# Pairing a minibinder with a strand of an acyl-CoA thioesterase

An exposed β-strand poses a particular chemical problem: a partner has to replace the water around its backbone amides and carbonyls with well-aligned hydrogen bonds, while fitting side chains against the uneven surface on either side. Here the strand belongs to an acyl-CoA thioesterase from Alphaproteobacteria, and the partner is a 66-residue minibinder. Nothing has been measured at the bench; all structures and effects on binding are a model's predictions.

Target sequence: MDGAVKRQPSRADFRFFLSHRVRYVELDTQGIVFNAHYLTWYDEAVSDYIRAAGWAYQDEVKASGADFHVVRGLVEYKVAIGRKAEIEIGARCTRIGRSSVTFQPAVFPAGGDTLLATGEIVWVLTDQATRRPIPVPDKLRSMLSVFEGMDFSAAP

Starting binder: GPRDRYNAAGIDVLLELTPDGGYRVLDARASDRRGNELDLPEPPRVSATNGRLTRLEATAYAYPRQ

This is the structural model for those sequences.
Amino acid sequence: MDGAVKRQPSRADFRFFLSHRVRYVELDTQGIVFNAHYLTWYDEAVSDYIRAAGWAYQDEVKASGADFHVVRGLVEYKVAIGRKAEIEIGARCTRIGRSSVTFQPAVFPAGGDTLLATGEIVWVLTDQATRRPIPVPDKLRSMLSVFEGMDFSAAP
Amino acid sequence: GPRDRYNAAGIDVLLELTPDGGYRVLDARASDRRGNELDLPEPPRVSATNGRLTRLEATAYAYPRQ
Repeated sequence: MDGAVKRQPSRADFRFFLSHRVRYVELDTQGIVFNAHYLTWYDEAVSDYIRAAGWAYQDEVKASGADFHVVRGLVEYKVAIGRKAEIEIGARCTRIGRSSVTFQPAVFPAGGDTLLATGEIVWVLTDQATRRPIPVPDKLRSMLSVFEGMDFSAAP
Repeated sequence: GPRDRYNAAGIDVLLELTPDGGYRVLDARASDRRGNELDLPEPPRVSATNGRLTRLEATAYAYPRQ
């Protein structure tokens, strides 16, 4: 298939990182991080990211009765991660749709630039009573736009 | 082990390593943050090289289907 080569994220693309030390319970029998733990790391990283960007998550859920849930999880495994590895999980917002927020996680060695894994996490904002998607608030769009230095104000 | 795993991100996938070094999806579940089950429009997709996962992708509906 002849198409443009997509650029993989680099460490410099991120301004937020969650530090993590790989635990024995996260390893498979070959001493490699078990595949499902990446999605757990990603969930933690994007959750911490949005709070670091200034979103008062719990207060907003209480005030609005709406909450996010994950509708898509993607992991792309690049380099196996071994025991006792010190890693950092970068997270950034790359897109905001009408009711969705798309994050790109990326895993690096602590202090290093090698991309070990990446992926995509998509959240959809849903009214908890009606269970219907609702628009992402302008406040959050503005907050993430400022944090990333991007313009998320226009919904597709 | 060869049969395992889910994630805590609201989409949980259980995989089994097959003798040829690939993976089979045994189960997949999705839920919202209140614990309500959500449908997956298709089974999760997995790719592997030499017994090692290279890609895992799962999608869920944003709301329960009735």

In the starting complex, the binder's fifth strand runs antiparallel to the target strand. Binder Thr54, Leu56, Ala58 and Ala60 make backbone hydrogen bonds with target Tyr77, Val75, Gly73 and Val71, respectively. Each design below carries one mutation and is compared with the incumbent, the best sequence up to that point.

## 1. Asp32Glu

Binder Asp32 sits in a loop and rests against target His69. The predicted effect of Asp32Glu on binding is unfavorable, and the starting sequence remains the incumbent. The model cannot place this design on the target with confidence, so there are no new contacts to interpret. Since the charge is conserved, the extra methylene is the likely difficulty.

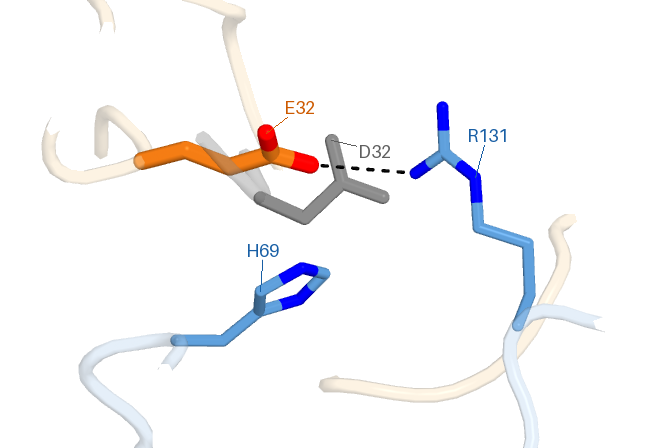
Asp32Glu, with the old side chain in gray, the new one in orange, and target His69 and Arg131 in blue. The close-ups each come from a single predicted structure, whose polar contacts are dashed; some don't hold up in repeat predictions, and the text doesn't count them.

## 2. Ala58Gly

Ala58, in the binder's pairing strand, is hydrogen-bonded through its backbone to target Gly73. For modelled binding, Ala58Gly is detrimental, so alanine stays. Again, no reliable binding geometry emerges. Glycine could make the same hydrogen bond, but it removes a methyl group and frees the backbone, which probably loosens the strand.

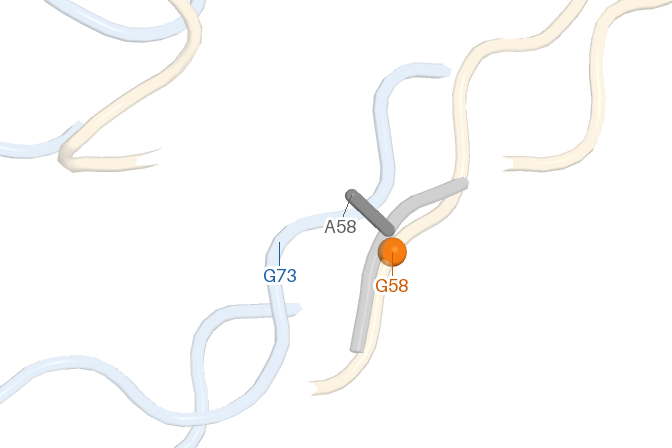
Ala58Gly beside target Gly73.

## 3. Ala62Val

Just beyond that strand, binder Ala62 lies against target Val124. Given Ala62Val, the model expects essentially unaltered binding, and the incumbent stands. The valine contacts target His69 and Thr126 instead, apparently trading one patch of packing for another of similar worth.

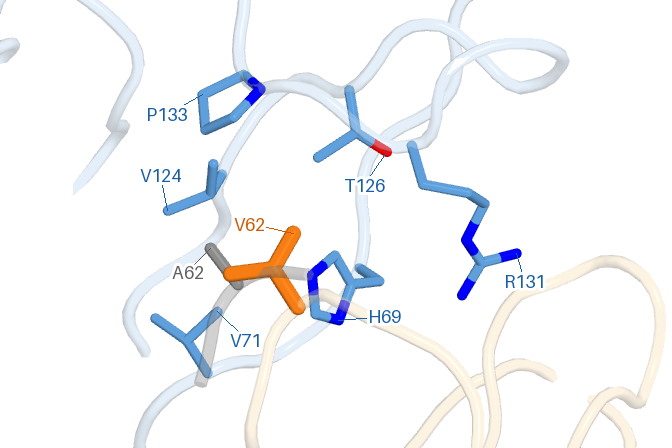
Ala62Val among target His69, Val71, Val124, Thr126, Arg131 and Pro133.

## 4. Asn36Trp

Binder loop residue Asn36 only grazes target Arg131. The computed effect of Asn36Trp on binding is negligible, and the mutation is not kept. The indole does settle against that arginine, but contact with a flexible loop side chain may be worth little.

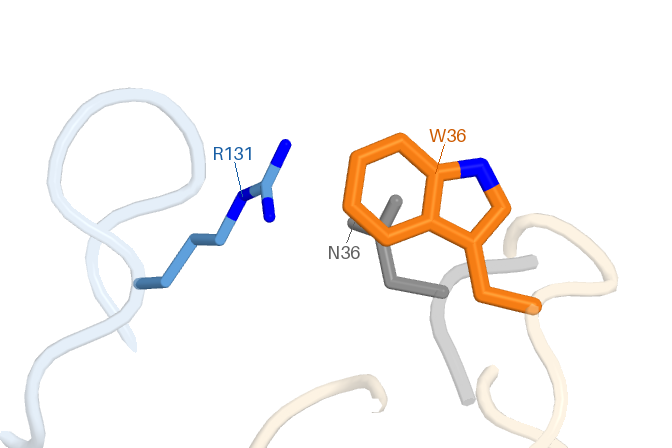
Asn36Trp beside target Arg131.

## 5. Ala58Val

This design returns to binder Ala58, the backbone partner of target Gly73. For predicted binding, Ala58Val is strongly beneficial, and the design becomes the incumbent.

The valine keeps the hydrogen bond, and elsewhere binder Ala8 comes into contact with target Thr40. Those contacts alone hardly explain so large a gain. However, the order at this position, glycine below alanine below valine, follows both β-strand propensity and nonpolar bulk. Valine plausibly holds the strand in its pairing conformation, while the target glycine opposite leaves room for its branches.

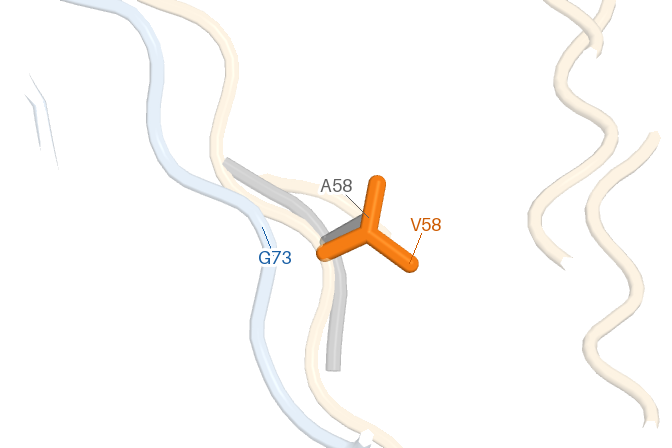
Ala58Val beside target Gly73.

## 6. Ile11Phe

Ile11, on the binder's second strand, scarcely reaches target Val70 and Gly73. With Ile11Phe, the model expects improved binding, and the mutation joins Val58 in the incumbent.

The ring packs against target Val70. Further contacts appear between binder Val58 and target Gly73, binder Thr59 and target Arg72, and binder Tyr63 and target Arg131. The longer, flatter side chain seems to span a gap and help the neighboring interface settle.

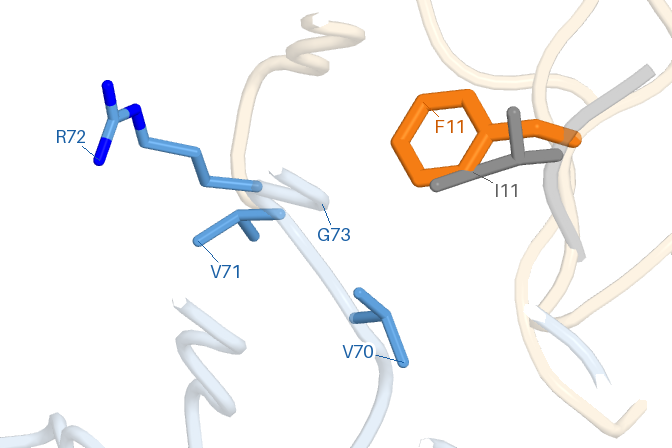
Ile11Phe with target Val70, Val71, Arg72 and Gly73.

## 7. Ala60Val

Binder Ala60 pairs with the backbone of target Val71, two positions along the strand from binder Val58. The predicted effect of Ala60Val on binding is strongly unfavorable, so alanine is retained.

The hydrogen bond survives, the new side chain touches target Val71, and binder Arg33 gains a salt bridge to target Asp43. Yet binder Val58 and Thr59 lose their packing against target Gly73 and Arg72. The added bulk probably wedges the adjoining stretch out of position. A good strand-forming residue still needs room.

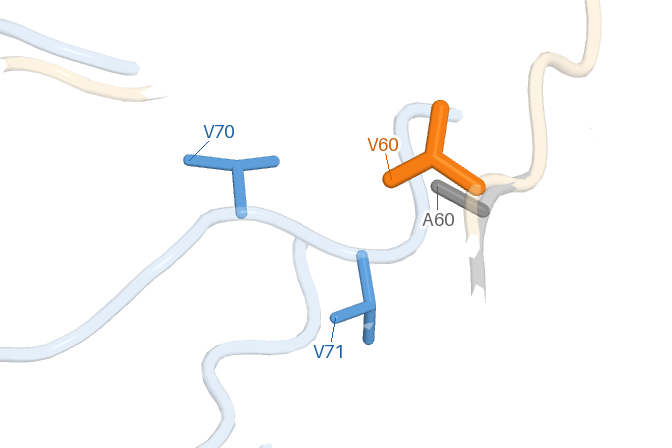
Ala60Val with target Val70 and Val71.

## 8. Leu38His

In the incumbent, binder loop residue Leu38 leans on target His69. For modelled binding, Leu38His is severely detrimental, and the design is set aside.

The new histidine finds no lasting contact with the target. Packing is also lost between binder Asp32 and target His69, binder Asn36 and target Arg131, and binder Val58 and target Gly73. This spread suggests that leucine is a hydrophobic anchor for the loop, a role that a polar imidazole fills poorly.

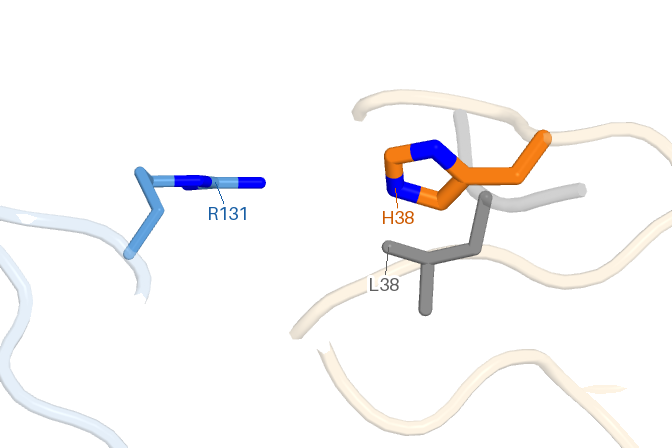
Leu38His, with the old binder superimposed on the new pose and target Arg131 drawn.

## 9. Tyr61Ala

Binder Tyr61, in the loop leaving the pairing strand, merely brushes target His69 and Val71. Given Tyr61Ala, the model expects better binding, and this design takes over as the incumbent.

The backbone of binder Ala61 now hydrogen-bonds to target His69, although binder Asn36 and Thr59 lose contact with target Arg131 and Arg72, respectively. Removing a large ring that contributes little packing may let the loop lie more comfortably against the target.

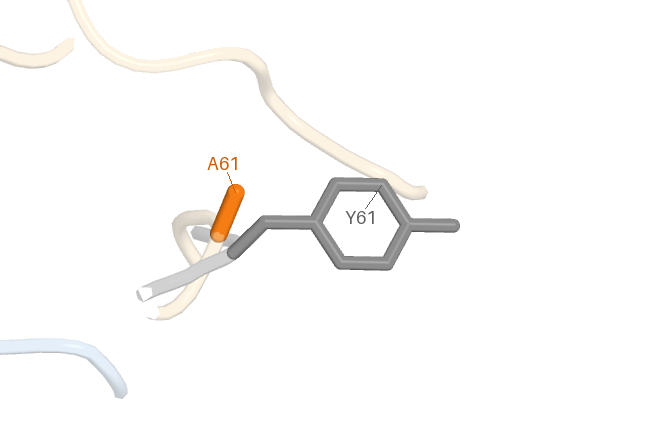
Tyr61Ala, with no target residue close enough to draw.

## 10. Tyr6Ile

Tyr6, on the binder's first strand, contacts Asn35 and Ala36 in a target helix. The computed effect of Tyr6Ile on binding is favorable, and the mutation is carried forward.

Isoleucine keeps only the contact with target Ala36, while binder Ala9 gains one with target Leu39. A compact, β-branched side chain probably suits both its own strand and this nonpolar part of the helix.

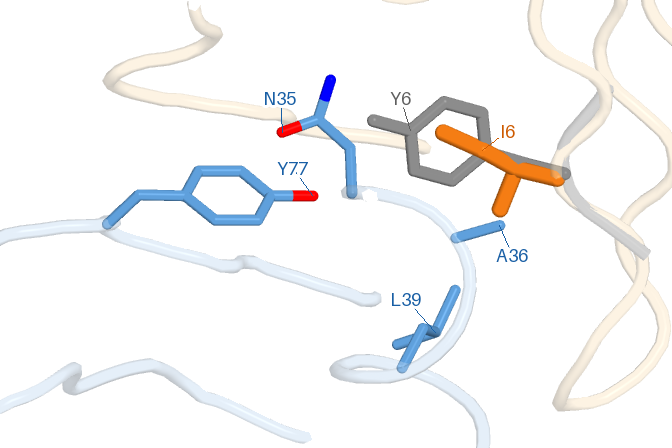
Tyr6Ile with target Asn35, Ala36, Leu39 and Tyr77.

## 11. Arg34Met

Binder loop residue Arg34 lies against target Gln128. For predicted binding, Arg34Met is neutral, leaving the incumbent in place. Methionine makes the same contact, and binder Thr59 again touches target Arg72. The contact with the glutamine appears not to need a positive charge.

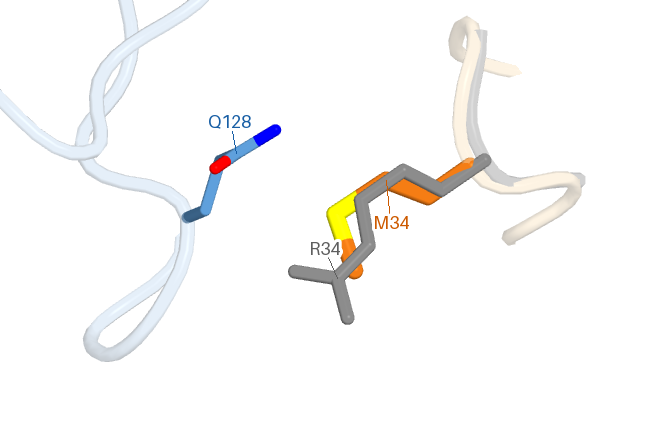
Arg34Met beside target Gln128.

## 12. Arg65His

Near the binder's C-terminus, Arg65 makes a backbone hydrogen bond to target Arg131. With Arg65His, the model expects much the same binding, so arginine stays. Histidine has no persistent target contact, which suggests that this peripheral hydrogen bond contributes little.

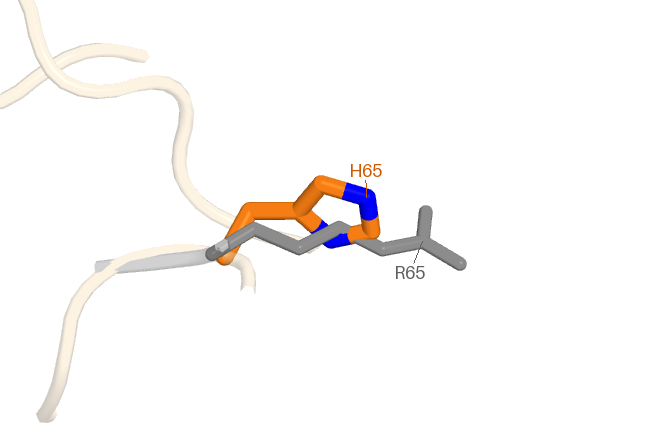
Arg65His, with no target residue near enough to show.

## 13. Tyr63Val

Binder Tyr63, in the same terminal loop, rests on target Pro133. The predicted effect of Tyr63Val on binding is essentially null, and the incumbent is unchanged. Valine still reaches the proline, so the aromatic ring and its hydroxyl seem dispensable.

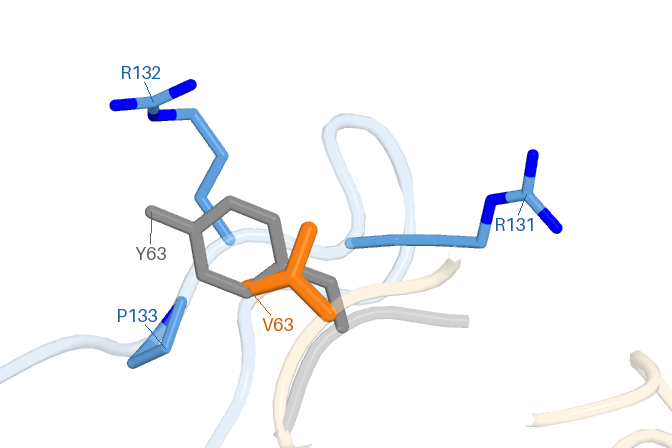
Tyr63Val with target Arg131, Arg132 and Pro133.

## 14. Phe11His

Binder Phe11 presses against target Val70. For modelled binding, Phe11His is neutral, and phenylalanine is kept. Histidine preserves the packing and adds a hydrogen bond to the backbone of that valine. The bond may just repay the cost of desolvating the imidazole, with either flat ring providing the fit that isoleucine lacks.

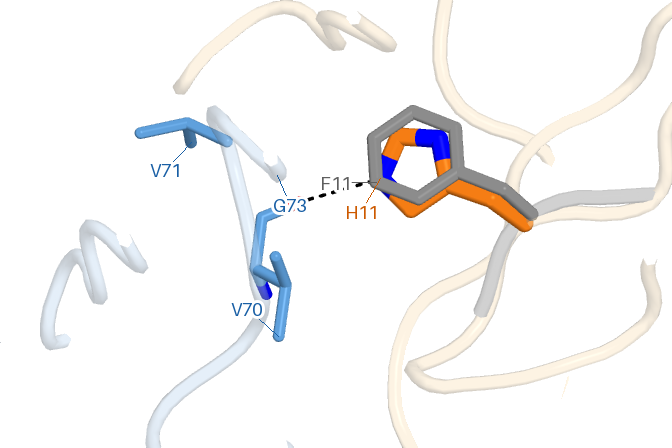
Phe11His with target Val70, Val71 and Gly73.

## 15. Arg65Lys

This mutation conserves the charge of binder Arg65, whose backbone bonds to target Arg131. Given Arg65Lys, the model expects no real change in binding, and the incumbent holds. Like histidine, lysine makes no stable contact with the target, consistent with a loosely held tail.

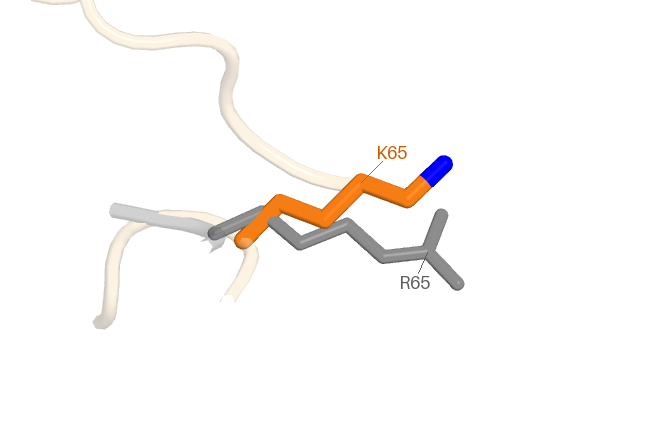
Arg65Lys, with no target residue within drawing range.

## 16. Tyr63Arg

Here a charged side chain replaces binder Tyr63, the partner of target Pro133. The computed effect of Tyr63Arg on binding is negligible, so tyrosine remains.

The new arginine only skims target Arg131. Binder Pro64 gains contact with target Arg132, and binder Arg65 pairs with the backbone of target Thr130 while approaching the like charge of target Arg131. Binder Ala61 loses its hydrogen bond to target His69. The tail seems to rearrange, with gains and losses roughly cancelling.

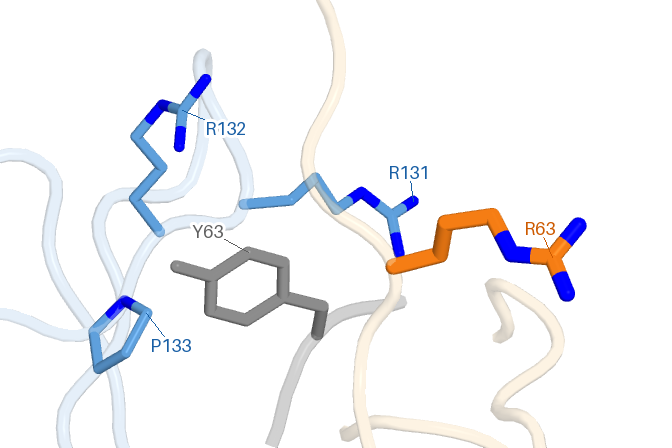
Tyr63Arg with target Arg131, Arg132 and Pro133.

## 17. Ala61Gly

Binder Ala61 hydrogen-bonds through its backbone to target His69. For predicted binding, Ala61Gly is neutral, and it is not adopted.

Glycine loses that bond and makes only glancing contact with the histidine. Meanwhile, binder Asp4 meets target Phe34, and binder Arg34 forms a salt bridge with target Asp67. These may compensate, or the earlier gain at this position may owe more to removing tyrosine than to the hydrogen bond.

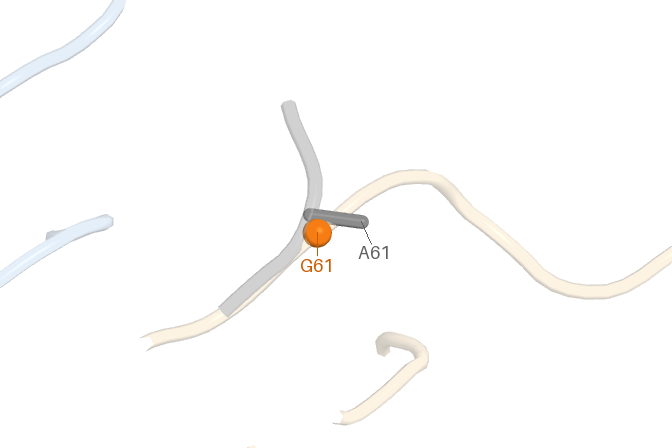
Ala61Gly, with no target residue close enough to appear.

## 18. Asn7Ile

Asn7, on the binder's first strand, is in marginal contact with target Thr40. With Asn7Ile, the model expects about the same binding, and the incumbent stays. Isoleucine engages the threonine no more closely, so its nonpolar surface probably goes unused.

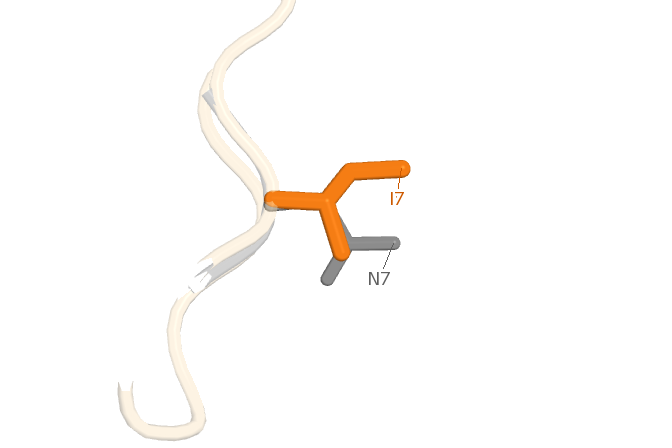
Asn7Ile, with no target residue near enough to draw.

## The best design and what the target favors

The best design combines Tyr6Ile, Ile11Phe, Ala58Val and Tyr61Ala. It is predicted to bind far better than the start, and its interface is modelled with confidence.

Final binder: GPRDRINAAGFDVLLELTPDGGYRVLDARASDRRGNELDLPEPPRVSATNGRLTRLEVTAAAYPRQ

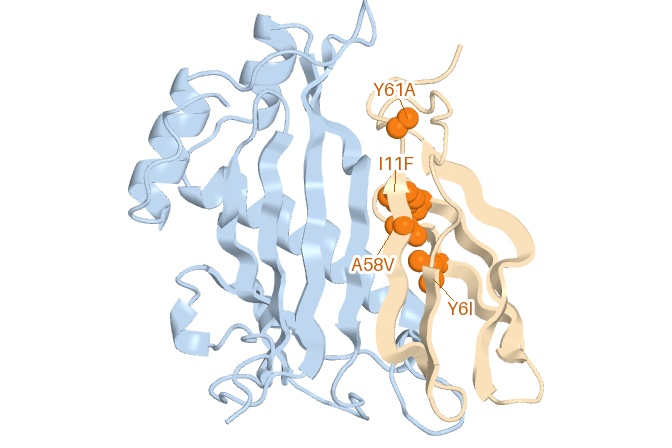
The final complex, with the target in pale blue, the binder in pale orange, and side chains that differ from the start as orange spheres.

The predictions favor a binder strand paired along target Val71 to Tyr77. In the final model, binder Arg52, Arg55 and Glu57 add salt bridges to target Asp28, Glu76 and Arg72, respectively, though no mutation tests their worth. Within that strand, the preferred residues are β-branched valine at binder position 58, opposite target Gly73, and small alanine at 60, opposite target Val71.

Around the strand, the model favors a flat ring at binder position 11 against target Val70, compact isoleucine at 6 against target Ala36, and a small residue at 61. Binder Leu38 and Asp32 are best kept beside target His69. Binder positions 7, 34, 36, 62, 63 and 65 tolerate the substitutions tried without predicted gain. The choices to avoid in the binder, on these predictions, are glycine at 58, glutamate at 32, tyrosine at 6 or 61 and, above all, the bulk of valine at 60 or a polar histidine at 38.